Computed binder design against a Bacillota superoxide dismutase

The target was a superoxide dismutase from Bacillota, one of the enzymes that convert superoxide into oxygen and hydrogen peroxide. The sequence modelled may be a single domain of the protein.

Target sequence: MMAKARKSGDFELIKHWEREAAFNGAGHYLHTIFWDIMGPKGGGKPKGEIEKQIHRDFGGFEAFKKHFSHAAEKVEGGGWAILVWSPRSHRLEILQAEKHQNLSQWDVIPLLVLDVWEHAYYLKYHNDRKRYIHAWWNVVRWSAVNHRYLKARKLRWKPY

The site combined helical residues (His28, His31, Thr32, Phe34, Trp35, Asp36, His119, Ala120, Leu123, Lys124, Tyr125, Tyr132, Ala135, Trp136, Asn138 and Val139) with a short loop, Met38 to Lys41. It therefore offered greasy and aromatic surface, several histidines, and charges of both signs.

The binder was a minibinder of 74 residues.

Starting sequence: SLKILRNRLPFLQGLANTDEFEKRFGDEAKKIKKLLKAIYESFKEVEDSDDDDDEEQIDYIEILINIFLSFIKQ

Predicted structure:
């Protein structure tokens, strides 16, 4: 579709498809991670290197959990709460996204992502996002998060 | 509950094996199928057990199933 519009010179149509590519691309990426970091035997506390990094960057798991849950609860409209690894700052950070593509940082790697679009939780929790977030902690696969972290921290990228 | 899950899980497994599912979800399909398999295996463990502790596992399965159903229905 974009190549066809480029050949015809219809740059308003190209703008439309560029915005769709960002929305759909980010949504697909975040959902792929979302499915991978959940499981029926999840929950509990992180172990291994991700647990140590969480302690270093947030002061401990309970402080991290409170911060992440608050970020998720306070997303305006549809969006995400995201734990990322930043190769640039060499630390973990908690970010929000609106829709899928808005408010993210460049050059960060998502590790733990929580979809808080209302349709993600409406069937069981209706408009009770807080209850959904509380329940979701029980299905987080910390082994998968740790695996992503170990891969992400090996990345050597220094953009300045 | 077990009764609801017993009816829903074969339905979801059937849905996940269609060409339309692969077309709709692309690369996500692999991760979703892996999650559904894990859910089914956990459900089978619950069915084979007489233990009251199964209520927590049923709850976790229901959380995951409802997240997936919500996503499918959008």
């Amino acid at each position: 579709m974009m190549a066809k519009a480029r050949k015809s010179g219809d740059f308003e149509l190209i703008k439309h498809w560029e915005r769709e590519a960002a929305f759909n691309g980010a949504g697909h990426y975040l959902h792929t991670i979302f499915w991978d970091i959940m499981g029926p035997k999840g929950g509990g506390k992180p172990k291994g290197e991700i647990e140590k990094q969480i302690h270093r960057d947030f002061g401990g798991f309970e402080a991290f959990k409170k911060h992440f849950s608050h970020a998720a609860e306070k997303v305006e409209g549809g969006g995400w709460a995201i734990l990322v690894w930043s190769p640039r700052s060499h630390r973990l950070e908690i970010l929000q996204a609106e829709k899928h593509q808005n408010l993210s940082q460049w050059d960060v790697i998502p590790l733990l992502v929580l979809d808080v679009w209302e349709h993600a939780y409406y069937l069981k929790y209706h408009n009770d996002r807080k209850r959904y977030i509380h329940a979701w902690w029980n299905v987080v696969r910390w082994s998968a998060v740790n695996h992503r972290y170990l891969k992400a921290r090996k990345l050597r990228w220094k953009p300045y | 509950s077990l009764k609801i899950l017993r009816n829903r899980l074969p339905f979801l497994q059937g849905l996940a094996n269609t060409d339309e599912f692969e077309k709709r979800f692309g690369d996500e399909a692999k991760k979703i199928k892996k999650l559904l398999k894990a859910i089914y295996e956990s459900f089978k463990e619950v069915e084979d057990s007489d233990d009251d502790d199964d209520e927590e596992q049923i709850d976790y399965i229901e959380i995951l199933i409802n997240i997936f159903l919500s996503f499918i229905k959008q």

Two binder helices faced the target. On the first, Glu28 hydrogen-bonded to target His28 and Trp35, Lys31 formed a salt bridge with Asp36, and Glu45 formed one with Lys41. On the second, Tyr60, Ile63, Leu64, Ile67 and Phe71 supplied most of the packing. Structures and outcomes alike were computed: the changes in binding reported here are predictions, and none was measured. Each design was compared with the parent sequence, the best found so far, and replaced it only if predicted to bind better.

The first design carried Glu28→Pro and Leu64→Phe. In the parent sequence, Glu28 hydrogen-bonded to His28 and Trp35 and also touched His31 and Thr32, while Leu64 sat against Met38, Gly39, Pro40 and Val139. The pair was strongly disfavored by the calculation, which could not place the binder with confidence. Proline tends to disrupt helices, a possible cause at position 28, but the two mutations were not separated.

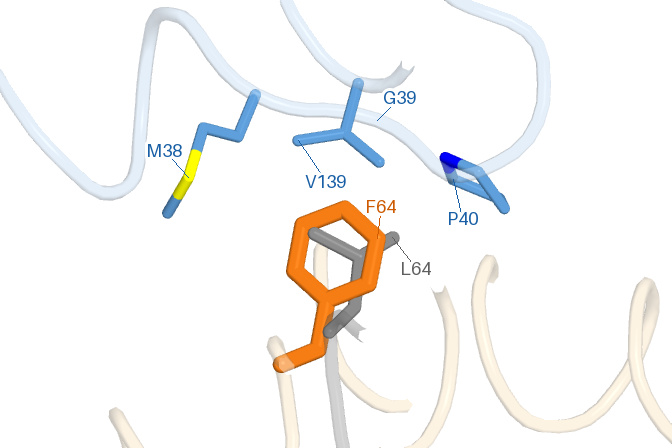
Close-up of Leu64→Phe (old side chain gray, new one orange) with target residues Met38, Gly39, Pro40 and Val139 in blue. In every panel, a dashed line is a polar contact in that particular model; a bond that most other predictions lack is treated as absent in the text.

Next came Glu28→Phe with Asn66→Ser; Asn66 had rested on Lys124. Predicted affinity was much lower. Phe28 still packed against His28, His31 and Thr32, but the hydrogen bonds and the Trp35 contact were gone. Ser66 made only faint contacts, and Ile39 lost Pro40. Phenylalanine cannot replace glutamate's charge or hydrogen bonding, which may have contributed.

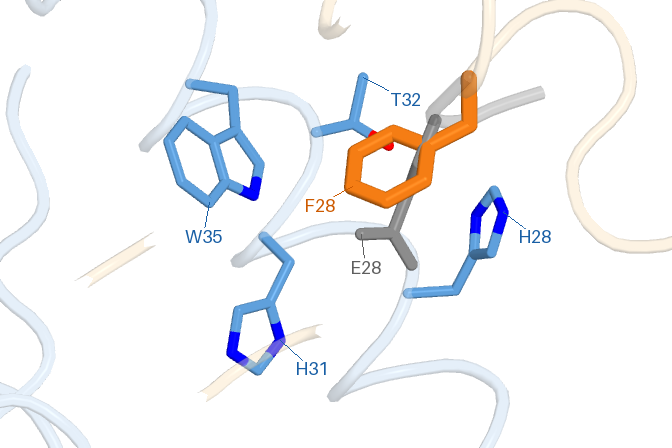
Close-up of Glu28→Phe with target residues His28, His31, Thr32 and Trp35.

Another design combined Asp27→Glu, at a position that only grazed His28, with Ile63→Arg, where isoleucine had packed on Ala135 and Val139. The calculation strongly disfavored it and gave no reliable placement. The likelier problem was a charged arginine in place of a greasy side chain, since Asp27→Glu kept its charge.

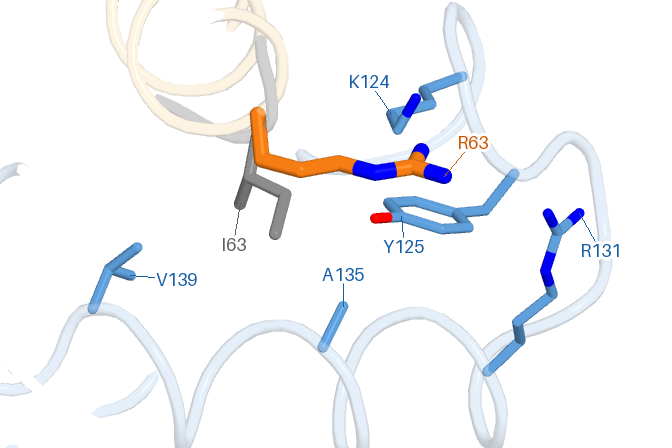
Close-up of Ile63→Arg, laid onto the earlier design's pose, with target residues Lys124, Tyr125, Arg131, Ala135 and Val139.

Ile67→Leu and Gln74→Glu were then tested together. Ile67 had packed among Phe34, Trp35, Met38 and Tyr132, and Gln74 had hydrogen-bonded to His119. Predicted affinity was far lower, again without a dependable pose. Leucine is as greasy as isoleucine, so the new negative charge at 74 is one suspect, though nothing in this design isolated it.

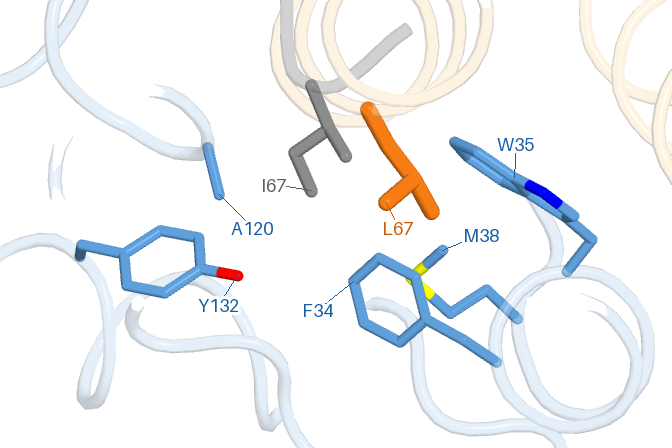
Close-up of Ile67→Leu, laid onto the earlier design's pose, with target residues Phe34, Trp35, Met38, Ala120 and Tyr132.

The following design paired Glu28→Ile with Leu69→Trp, the latter at a position lightly touching Leu123. It was disfavored, though less severely than those before it. Ile28 kept packing on His28 and Trp35 but had no hydrogen bonds, Trp69 gained nothing beyond the same light touch, and Tyr60 lost Val139. The loss of polar contacts at 28 probably mattered.

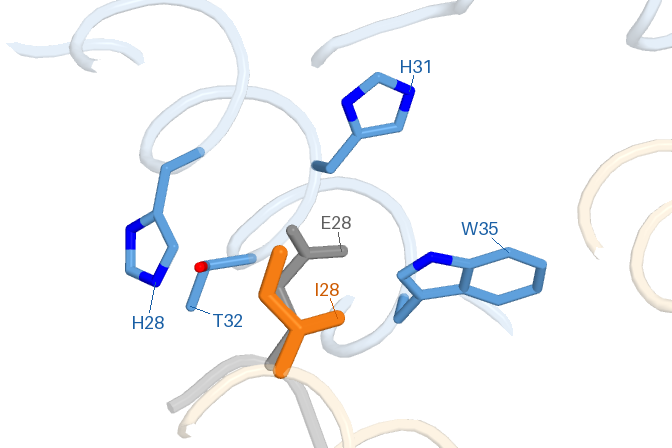
Close-up of Glu28→Ile with target residues His28, His31, Thr32 and Trp35.

Glu62→Gln and Leu64→Lys followed. Glu62 had been only loosely near Lys124, while Leu64 packed on Met38, Gly39, Pro40 and Val139. The calculation came out strongly against the pair, with no trustworthy pose. A charged lysine was probably a poor substitute for leucine on this largely nonpolar patch.

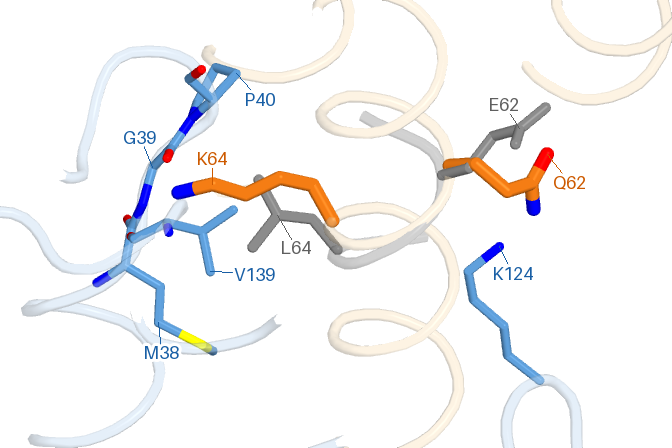
Close-up of Leu64→Lys and Glu62→Gln, laid onto the earlier design's pose, with target residues Met38, Gly39, Pro40, Lys124 and Val139.

Leu64→Lys was tried again, this time with Asp27→Thr, which removed a negative charge beside His28. Predicted affinity was once more much lower and the binding pose uncertain. The shared mutation makes lysine at 64 the common suspect, without proving it was to blame in either design.

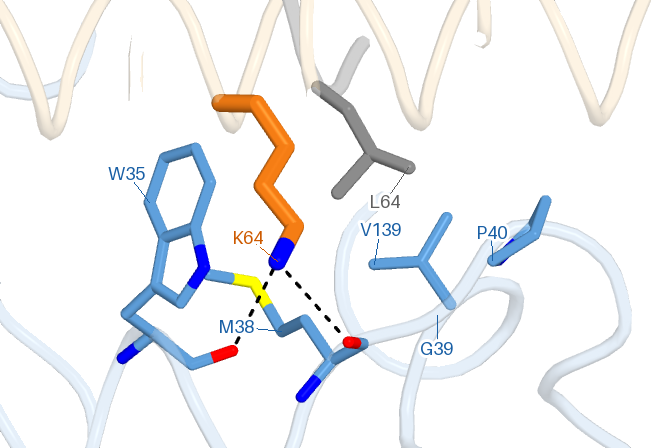
Close-up of Leu64→Lys with target residues Trp35, Met38, Gly39, Pro40 and Val139.

Ile32→Asp replaced a side chain that had packed on Trp35, and Gln74→Asn shortened the one that reached His119. This design was strongly disfavored, and its pose could not be trusted. Placing a negative charge where a greasy residue had met tryptophan is a plausible reason.

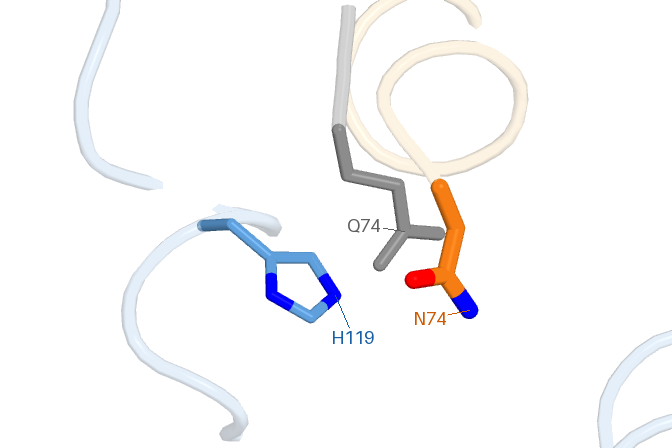
Close-up of Gln74→Asn, laid onto the earlier design's pose, with target residue His119.

In the next design, Phe71→His changed an aromatic residue that had packed on His31 and Trp35, and Gln74→Leu removed the side chain hydrogen-bonded to His119. The calculation saw essentially no difference, so the parent sequence was kept. His71 hydrogen-bonded to His31 and Asp115 and also packed on Trp35, His119 and Ala120, while Leu74 had no steady contact. Gains at 71 may have offset the loss at 74.

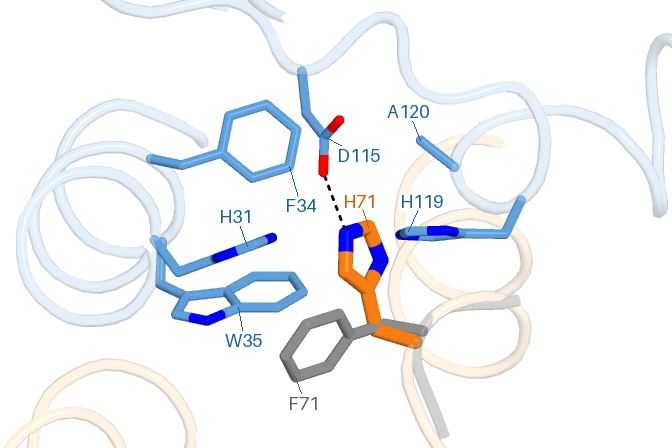
Close-up of Phe71→His with target residues His31, Phe34, Trp35, Asp115, His119 and Ala120.

Glu28→Arg was joined with Leu35→Lys; Leu35 had lightly touched Trp35, Met38, Gly39 and Pro40. Predicted affinity fell heavily, and no reliable pose emerged. Arginine reversed the charge at 28, and lysine put another charge beside mostly nonpolar residues; either could have hurt.

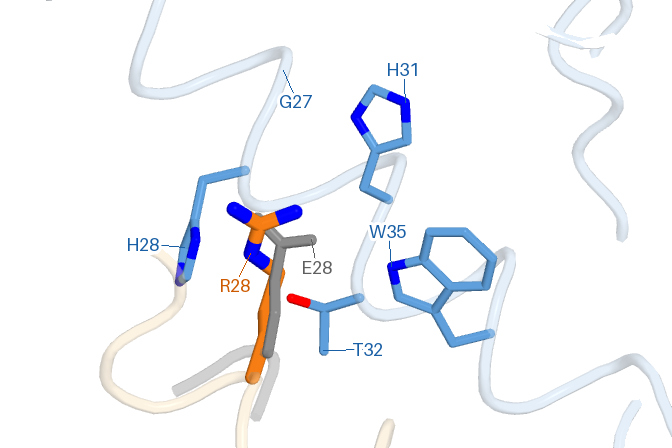
Close-up of Glu28→Arg, laid onto the earlier design's pose, with target residues Gly27, His28, His31, Thr32 and Trp35.

Glu28→Lys, with Gln74→Asn, again exchanged a negative charge near His28 and His31 for a positive one, and shortened the partner of His119. The result was strongly disfavored, with the placement unresolved. Charge reversal at 28 is a reasonable suspicion, but Asn74 was also present.

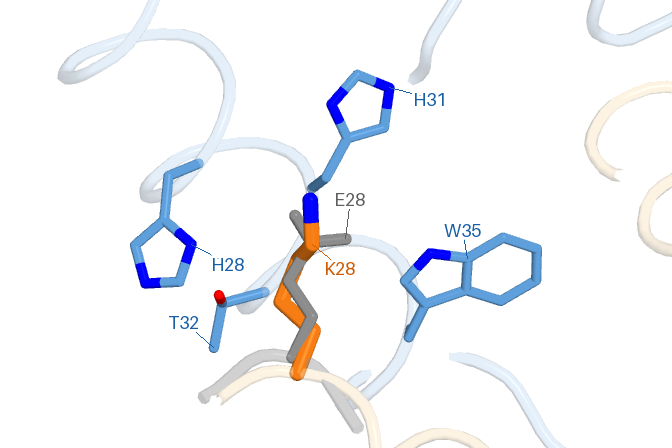
Close-up of Glu28→Lys with target residues His28, His31, Thr32 and Trp35.

Lys31→Arg and Leu64→Phe came next. Lys31 had packed on Thr32 and paired with Asp36; Leu64 had covered the Met38–Pro40 loop and Val139. Predicted affinity was far lower, and the pose was not dependable. Arginine preserves the positive charge, so the bulkier phenylalanine may have been the greater problem, but the contacts do not settle it.

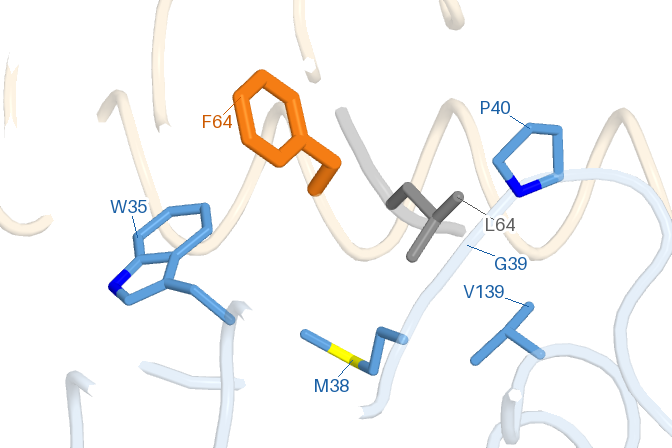
Close-up of Leu64→Phe with target residues Trp35, Met38, Gly39, Pro40 and Val139.

Ser42→Asn altered a small residue resting on Pro40, while Leu69→Lys altered one just brushing Leu123. The calculation strongly disfavored the design and found no secure pose. A charge near Leu123 might have been unwelcome, yet the share of each mutation remained unknown.

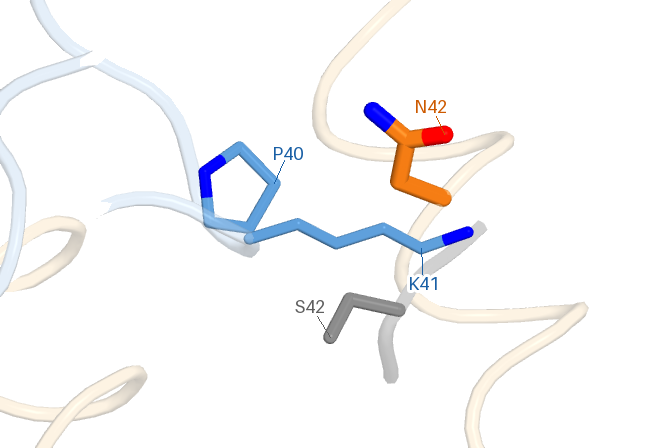
Close-up of Ser42→Asn with target residues Pro40 and Lys41.

The next pair was Ser42→Tyr, at the same contact with Pro40, and Phe71→Arg, where phenylalanine had packed on His31 and Trp35. This design was favored, with clearly higher predicted affinity, and both mutations were carried into the new parent sequence. Tyr42 packed on Pro40 and Lys41, Arg71 kept both of its predecessor's contacts, and Glu62 gained a salt bridge with Lys124. Glu28 lost its contacts with His28 and Thr32. Tyrosine's larger aromatic surface may have helped, but the pair was not separated.

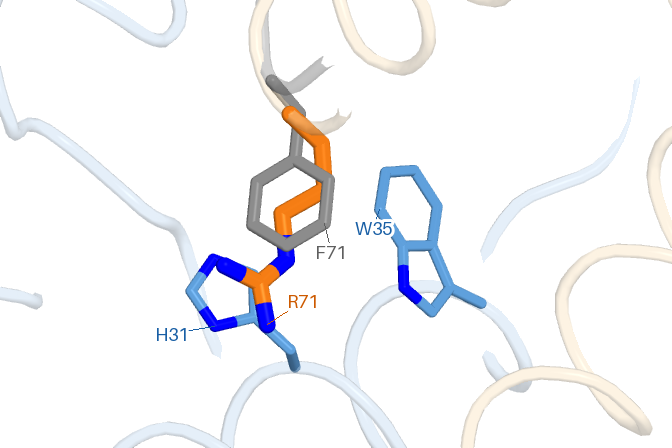
Close-up of Phe71→Arg with target residues His31 and Trp35.

Against that parent, Tyr42→Glu and Arg71→Asn were tested, changing the contacts with Pro40 and Lys41 and with His31 and Trp35. Predicted affinity was lower. Glu42 gained a salt bridge with Lys41 and Asn71 a hydrogen bond to His31, but Leu35 lost Trp35 and Asp59 lost its salt bridge with Lys124. The smaller side chains perhaps gave up more packing than the new polar contacts repaid.

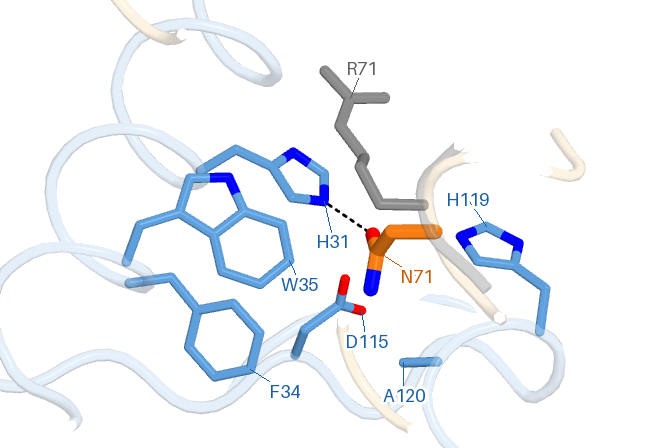
Close-up of Arg71→Asn with target residues His31, Phe34, Trp35, Asp115, His119 and Ala120.

Phe68→Asn, at a position lightly touching Trp35, was combined with Arg71→Ile. The design was strongly disfavored, without a confident placement. Asparagine gave up an aromatic side chain and isoleucine a long, charged one; which loss mattered more cannot be told.

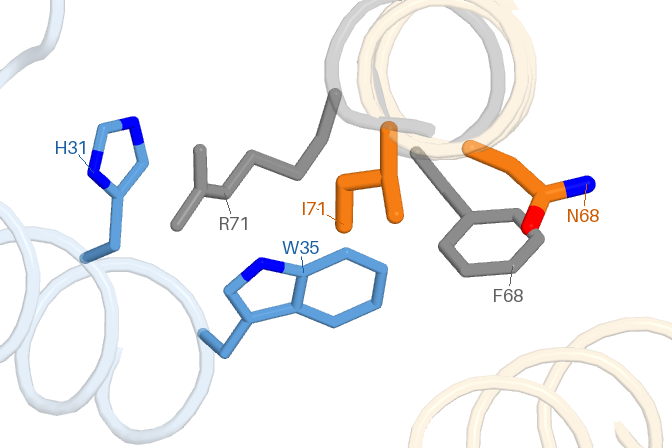
Close-up of Arg71→Ile and Phe68→Asn with target residues His31 and Trp35.

Leu35→Phe enlarged a side chain packed on Trp35, and Asp59→Glu lengthened the partner of Lys124. Predicted affinity was practically unchanged, and the parent sequence stood. Phe35 added Met38, and Lys31 added Trp35, but Glu59 lost the salt bridge, while Ala38 and Ile39 lost Pro40. Gains and losses may simply have balanced.

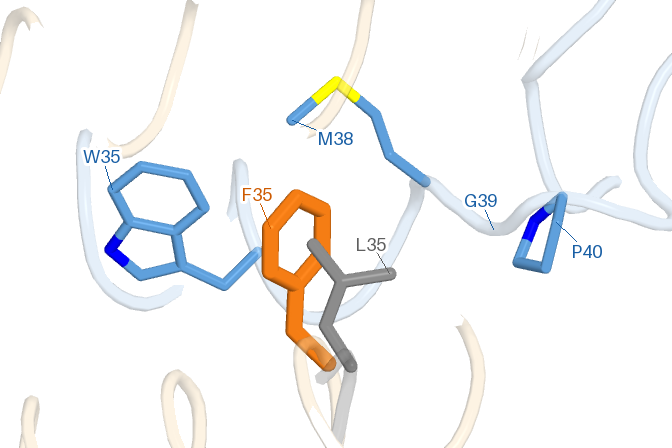
Close-up of Leu35→Phe with target residues Trp35, Met38, Gly39 and Pro40.

Ile63→Leu and Ile67→Leu were then made together. Ile63 had packed on Lys124 and Ala135, and Ile67 on Phe34, Trp35, Met38 and Tyr132. The calculation favored this design, and both mutations were carried forward. Leu63 now also met Tyr125, Tyr132 and Val139, and Leu67 added Ala120. Leucine stays greasy but differs in shape from isoleucine, which may have allowed the broader packing.

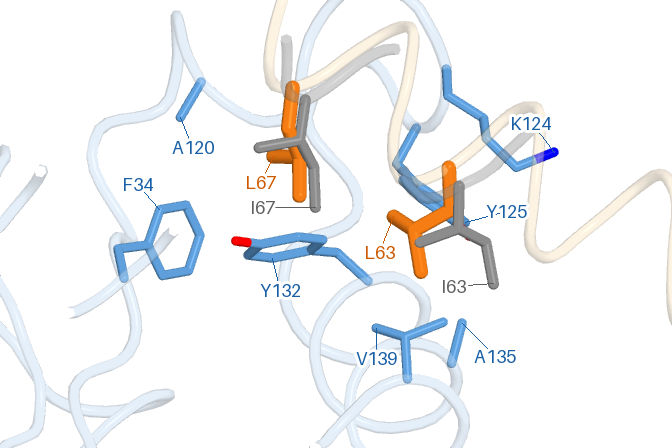
Close-up of Ile67→Leu and Ile63→Leu with target residues Phe34, Ala120, Lys124, Tyr125, Tyr132, Ala135 and Val139.

This last design was the best overall, with predicted affinity far higher than that of the starting sequence. It carried Ser42→Tyr, Ile63→Leu, Ile67→Leu and Phe71→Arg.

Sequence of the best design: SLKILRNRLPFLQGLANTDEFEKRFGDEAKKIKKLLKAIYEYFKEVEDSDDDDDEEQIDYIELLINLFLSRIKQ

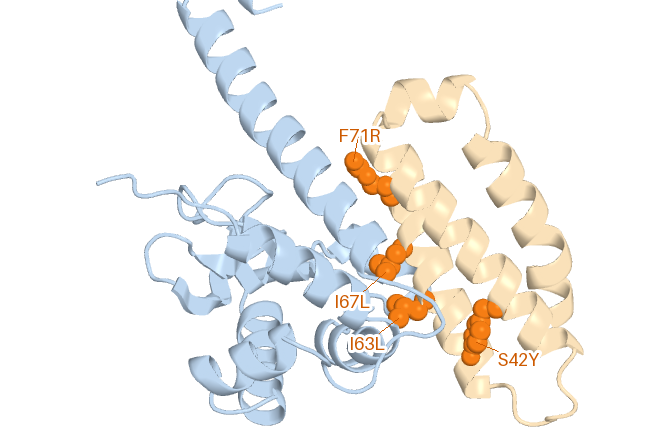
The whole complex, with the target pale blue, the binder pale orange, and the side chains that differ from the start shown as orange spheres.

Taken together, the predictions favored a binder that covers the site's nonpolar surface while matching the charges around it. Binder positions 63, 64 and 67 carried the center and called for greasy side chains. Leucine was favored at 63 and 67 as a pair, although Leu67 had appeared earlier in a poor design beside Glu74. At 64 leucine was best kept, as every design with phenylalanine or lysine there fared far worse, always with a second mutation present.

At 28, glutamate was the safest choice beside target His28, His31 and Trp35: proline, phenylalanine, isoleucine, arginine and lysine all appeared in disfavored designs. Lys31 suited Asp36, Glu45 suited Lys41, and Asp59 and Glu62 suited Lys124. Losing the Asp59 pairing was not always costly in the calculation.

Position 42 appeared to want a broad aromatic side chain over Pro40 and Lys41. Position 71 accepted arginine, and histidine was neutral in the original setting, while designs with asparagine or isoleucine did worse. Gln74 offered a useful hydrogen bond to His119, but it was not clearly essential. The main things to avoid were charges at 32, 63 and 64, and a positive charge at 28. Because every design changed two positions at once, these remain patterns in the predictions, not isolated effects.